# A nanobody against a HypC/HybG/HupF family chaperone

Our target was a bacterial hydrogenase formation chaperone of the HypC/HybG/HupF family.

The target sequence: MCLAIPGKVLETHLDHEMRMAKVEFGGIIKRICLEYVPEAKIGDYVLVHVGFALAIVDEEEAKRIYEMLESMGGLEELNDPPESERPPTQTLWRRVEPSEAVSLP

The starting nanobody, numbered sequentially like the target: DVQLVESGGGLVQPGGSLRLSCAASESLSSFAFMAWYRQGPGEQRELVAVIDLFGNTKYADSVKGRFTISRDNAKNMVYLLMSNLRPEDTAVYYCNRPFGDPWGQGTQVTVSS

Every structure and binding change here came from a computer model judging predicted interfaces, and none was measured.

## CDR1, CDR2 and the target's N-terminal loop

The candidate containing N56K was predicted to bind the target more loosely than the parent sequence. In the binder's CDR2, N56 had rested against target C2 and L3 and hydrogen-bonded to the C2 backbone. Lysine still touched both and reached target H49, but the hydrogen bond was gone. A short polar side chain probably suited that backbone better, and the parent stayed.

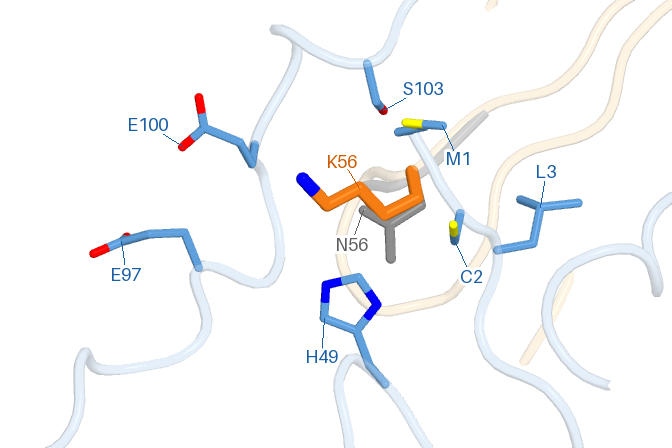
N56K near target M1, C2, L3 and H49, with the old binder laid onto the new pose, the old side chain gray, the new one orange and target residues blue. In every panel, a dashed line is a polar contact in that particular model; a bond that most other predictions lack is treated as absent in the text.

Against the target, V50L made for a far worse binder in the model. V50, also in CDR2, had nestled against a hydrophobic patch formed by target L3, M68 and M72. With leucine, no reliable complex emerged, so we can only infer that the longer side chain crowded a snug site.

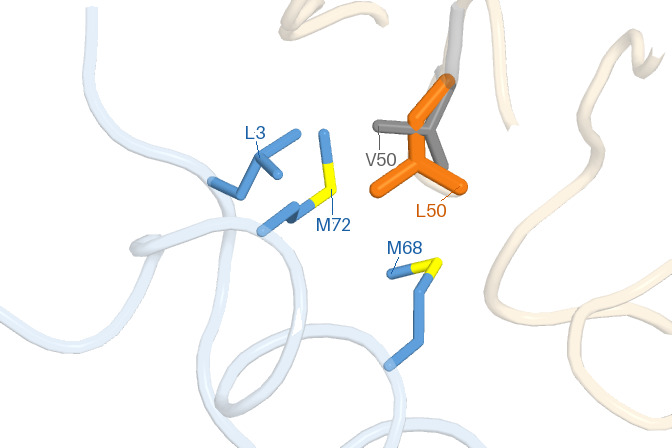
V50L with target L3, M68 and M72, the variant laid onto the earlier design's pose.

The D52N variant's predicted binding fell far short of the parent's. The binder's D52 had touched target L3 and hydrogen-bonded to the backbone of A4, whereas the variant could not be placed with confidence. Asparagine is nearly the same size, which suggests that the carboxylate's charge or its ability to accept hydrogen bonds mattered.

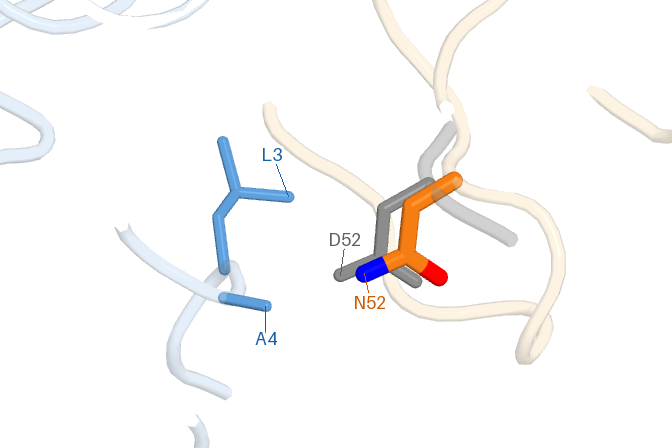
D52N with target L3 and A4.

In simulations of the complex, F33W+D52F was predicted to bind much less favorably than the parent. F33, in CDR1, had lain against target L3, I65 and M68. This pair enlarged that ring and also removed the aspartate that bonded to target A4. The model found no trustworthy pose, and we could not divide the blame between the swaps.

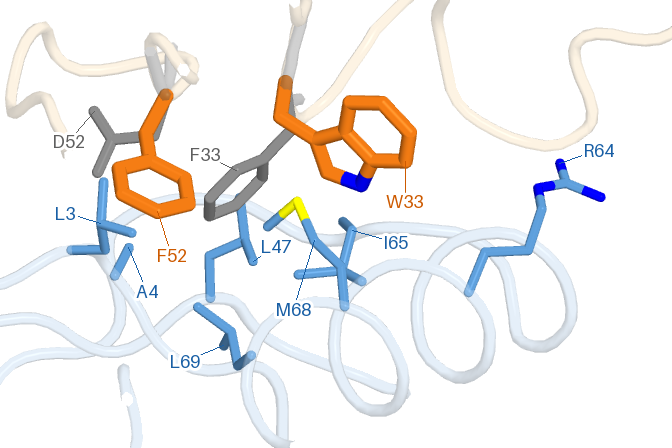
F33W+D52F with target L3, A4, I65 and M68, the variant laid onto the earlier design's pose.

The V50I variant lost predicted affinity, though less severely than V50L. Isoleucine keeps valine's branching and adds just one carbon, yet the fit against target L3, M68 and M72 again gave way to an uncertain pose. The site seemed to have little spare room, so valine remained.

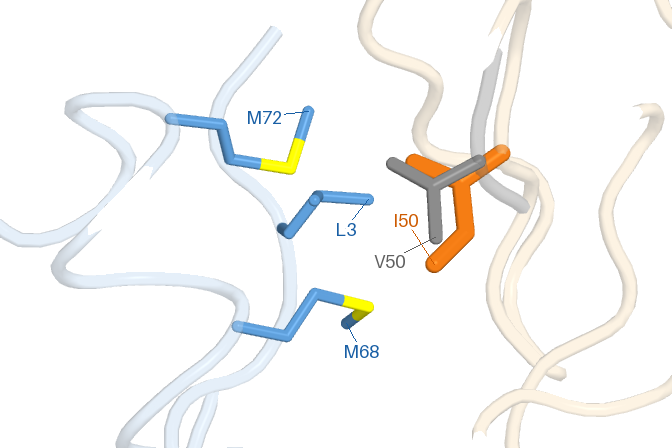
V50I with target L3, M68 and M72.

With F33Y engineered into the binder, the target was predicted to find it a tighter partner. Tyrosine preserved the ring's contacts with target L3, I65 and M68, added L69, and hydrogen-bonded to the A4 backbone. Nearby, binder K58 picked up target G73, while binder D52 let go of L3. The hydroxyl probably helped by satisfying a backbone group beside a greasy patch. This candidate became the parent sequence.

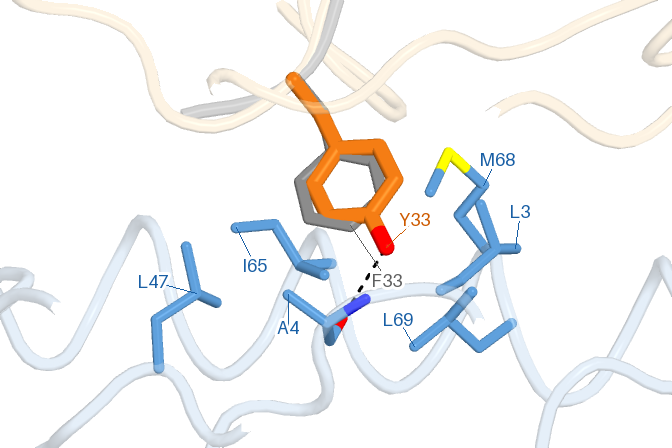
F33Y with target L3, A4, I65, M68 and L69.

The sequence containing N56L+D101T was expected to bind more loosely and was set aside. L56 merely grazed target M1, C2, L3 and H49, without asparagine's bond to the C2 backbone. Binder position 101, in CDR3, made no lasting contact before or after. The lost bond was a plausible cause, as with N56K, although neither swap was tested alone.

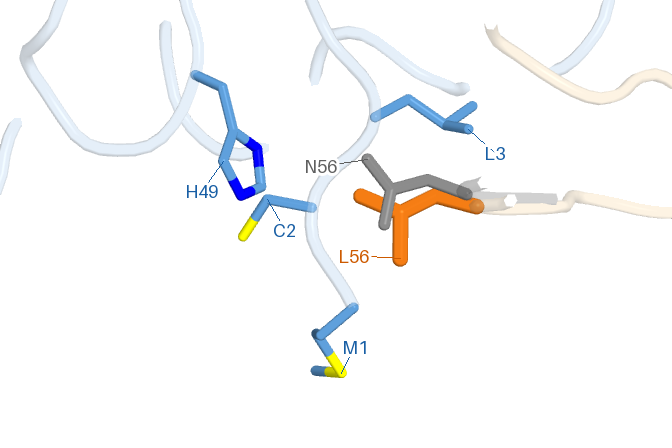
N56L with target M1, C2, L3 and H49.

## CDR3, CDR1 and the target's helical face

F99G made for a better binder, according to the prediction. In CDR3, F99 had leaned on target E67 and M68, while glycine only brushed R64. Elsewhere, binder N56 gained a contact with target H49. Those contacts hardly explained the gain, though glycine may have let the loop settle more comfortably against the helix. We carried F99G forward alongside F33Y.

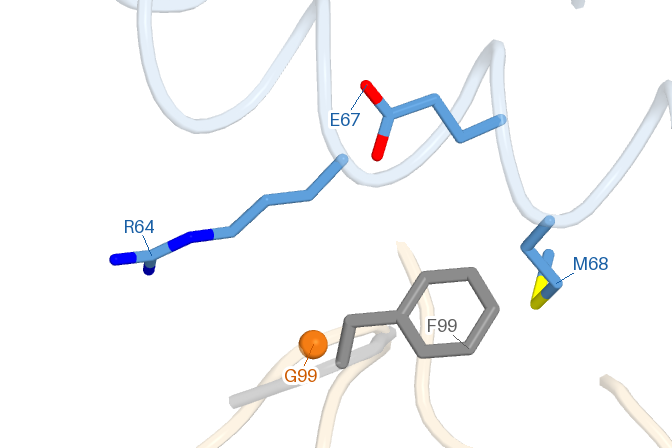
F99G with target R64, E67 and M68.

The A32L variant's computed binding underperformed the parent's. A32, in CDR1, had touched target L47 and made a hydrogen bond from its backbone to target E61. Leucine reached target L47, V57 and I65, but that bond disappeared. The extra bulk may have pushed the binder's backbone out of position, so alanine stayed.

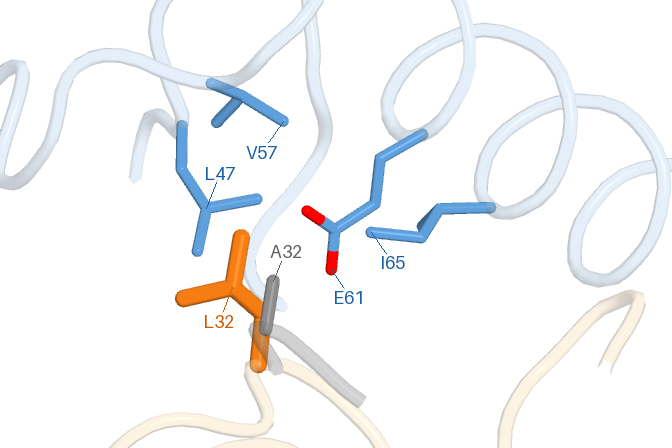
A32L with target L47, V57, E61 and I65.

In the simulated complex, P98A+G100A was predicted to bind more favorably than the parent. Binder P98 had contacted target R64, I65 and M68, and A98 retained I65 and M68. A100 now rested on R64, where glycine had made no stable contact. Binder R97 also formed a salt bridge with target E61, while binder F54 and N56 lost touch with target L47 and H49, respectively. Moving the loop's stiffness around may have reseated CDR3, but the credit belonged to the pair, and both swaps joined the parent sequence.

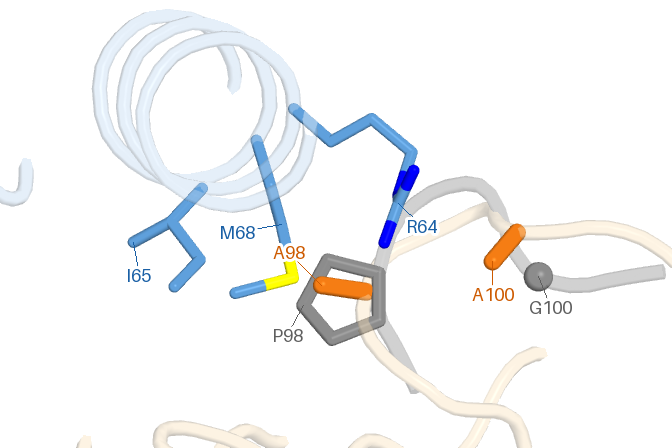
P98A+G100A with target R64, I65 and M68.

## CDR1 and CDR2 along the target's loop and strands

The F54V variant roughly kept its predicted affinity. In CDR2, F54 had sat against target A4 and L54. Valine only skimmed target H49 and L54, while the neighboring binder L53 gained a contact with target L47. Either the ring contributed little or its neighbor compensated. With no clear gain, we kept F54.

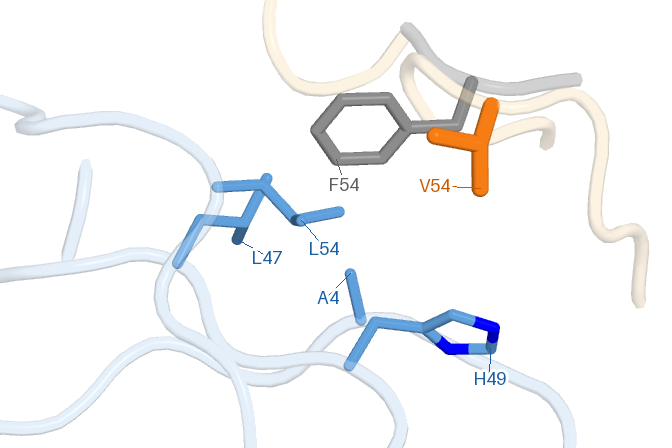
F54V with target A4, L47, H49 and L54.

With T57N built in, the target was expected to find the binder an essentially unchanged partner. Threonine and asparagine at this CDR2 position both made only glancing contact with target M1 and L3. Trading small polar side chains at the margin apparently mattered little, and the parent stood.

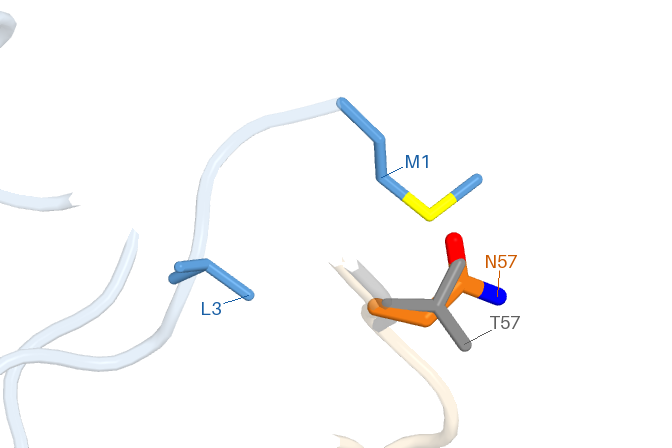
T57N with target M1 and L3.

The sequence containing F31Y was predicted to bind about as tightly as the parent and was not adopted. Either ring at this CDR1 position scarcely reached target E61. It was the same chemical change we saw at position 33, but here the hydroxyl found no steady partner on the target.

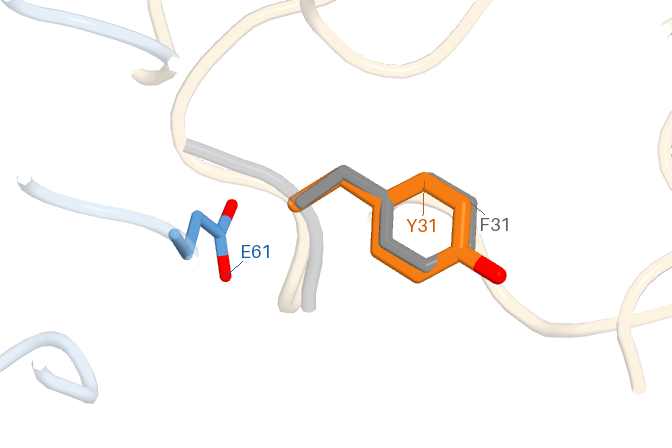
F31Y with target E61.

Y33V+L53I made for a much worse binder in the model. Valine held on to target I65 and M68 but gave up tyrosine's contacts with L3, A4 and L69, along with the backbone hydrogen bond. Binder D52 shifted its packing from target A4 to L3. In CDR2, I53 lightly touched target L47 and A55, where leucine had made no lasting contact. Losing the tyrosine was the likelier cause, although the swaps were not separated.

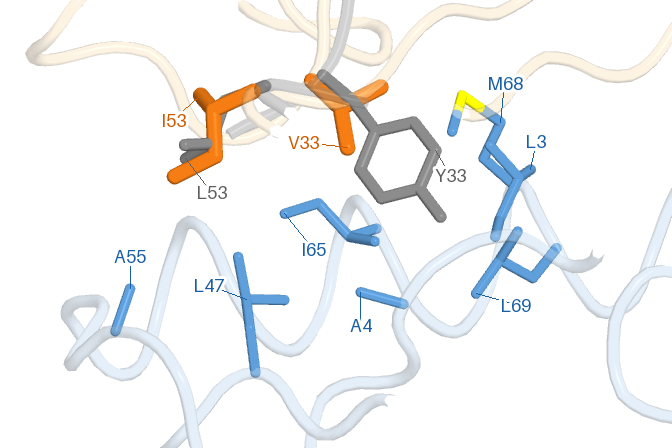
Y33V+L53I with target L3, A4, L47, A55, I65, M68 and L69.

The Y33W+D52R variant's predicted binding lagged far behind the parent's. Binder Y33 and D52 had each hydrogen-bonded to the backbone of target A4. This candidate enlarged both side chains, removed the hydroxyl and reversed the charge, and it yielded no dependable pose. Crowding or the loss of those bonding groups could have been responsible, and we could not single out either swap.

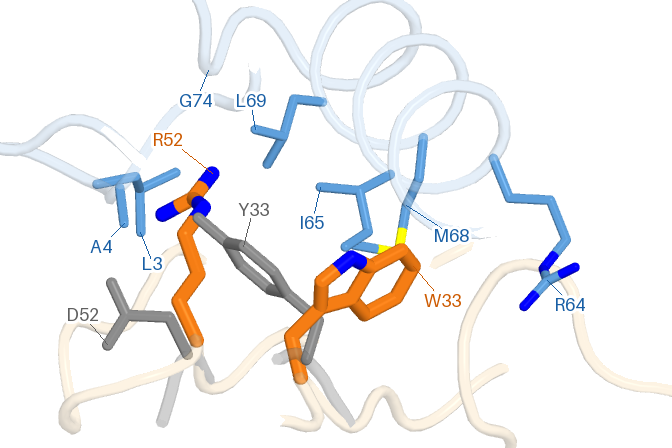
Y33W+D52R with target L3, A4, I65, M68 and L69, the variant laid onto the earlier design's pose.

## CDR3 beside target E61 and R64

In simulations, G99T+A100G was predicted to bind less favorably than the parent, and it was dropped. Where G99 had only brushed target R64, threonine contacted E61 and R64 and made a backbone hydrogen bond to R64. However, G100 largely lost alanine's hold on R64. Binder A32 left target L47 as binder F54 regained it, and binder R97 moved away from the like charge of R64. These mixed changes gave no clear explanation, though the loop may have preferred its glycine at 99.

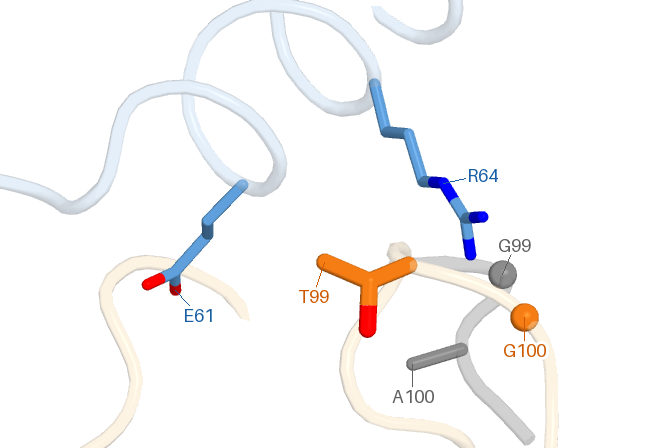
G99T+A100G with target E61 and R64, the old binder laid onto the new pose.

The F31Y+R97Q variant held on to about the same predicted affinity, so the parent remained. Binder Y31 again just grazed target E61. R97 had formed a salt bridge with E61 but also sat near the positive target R64. Glutamine removed both interactions and made a backbone hydrogen bond to R64, which binder A98 now touched too. Since F31Y alone had changed little, the lost attraction was perhaps offset by the relieved repulsion and new contacts.

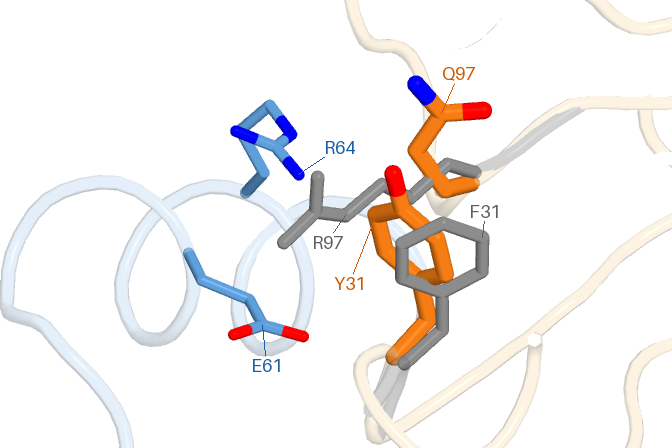
F31Y+R97Q with target E61 and R64.

With A100Q engineered in, the target was predicted to find the binder about as tight a partner as before. Glutamine maintained alanine's contact with target R64 and added a hydrogen bond to it. The cost of ordering flexible side chains and stripping away their water may have canceled that benefit. We kept alanine.

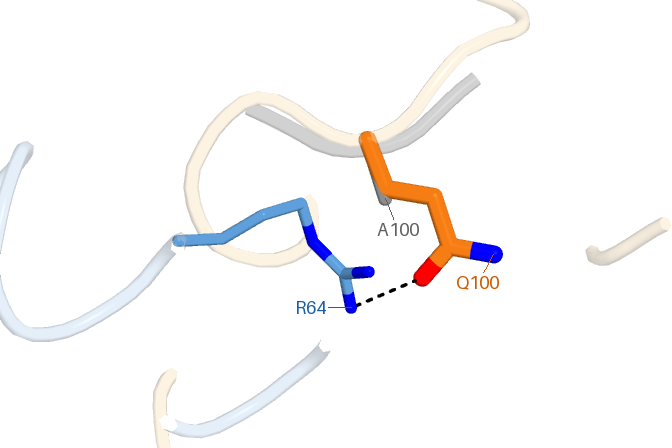
A100Q with target R64.

## What the target wants from a binder

The best design overall carried F33Y+P98A+F99G+G100A. It was predicted to bind far better than the starting nanobody, with a confidently modelled interface.

Its sequence was: DVQLVESGGGLVQPGGSLRLSCAASESLSSFAYMAWYRQGPGEQRELVAVIDLFGNTKYADSVKGRFTISRDNAKNMVYLLMSNLRPEDTAVYYCNRAGADPWGQGTQVTVSS

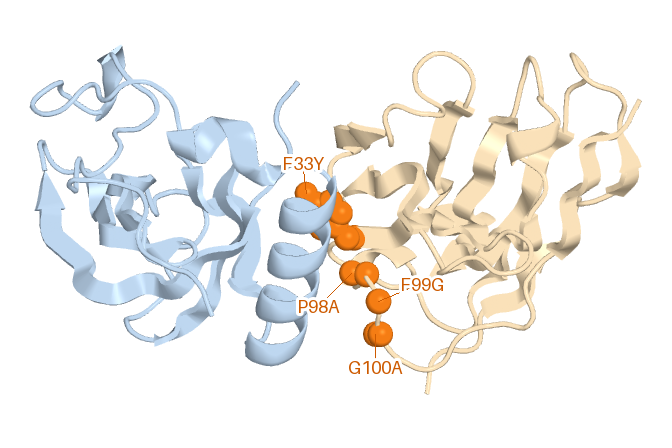
The whole final complex, with the target pale blue, the binder pale orange and the side chains that differ from the start shown as orange spheres.

The predictions favored close hydrophobic cover over target L3, I65, M68, L69 and M72. Binder Y33 and V50 supplied much of it, supported by A98, K58 and framework L47, though those last two were never varied. Position 33 did best with tyrosine, whose ring covered the patch while its hydroxyl could reach the target's backbone. Position 50 did best with valine, and even one more carbon was disfavored.

Along the target's N-terminal loop, the model favored short polar side chains that bond to backbone, with binder D52 facing target A4 and binder N56 facing target C2. Against the helix, it favored a small residue at binder position 32 and a compact alanine, glycine, alanine stretch at 98 to 100. Binder positions 31, 54, 57, 97 and 100 tolerated the alternatives noted above, so the salt bridge to target E61 appeared optional.

What the predictions argued against was extra bulk at binder positions 32, 50 and 99, giving up Y33, and replacing D52 or N56. Added contacts alone were a poor guide, and the model favored side chains that fitted the space and preserved the bonds to the target's backbone.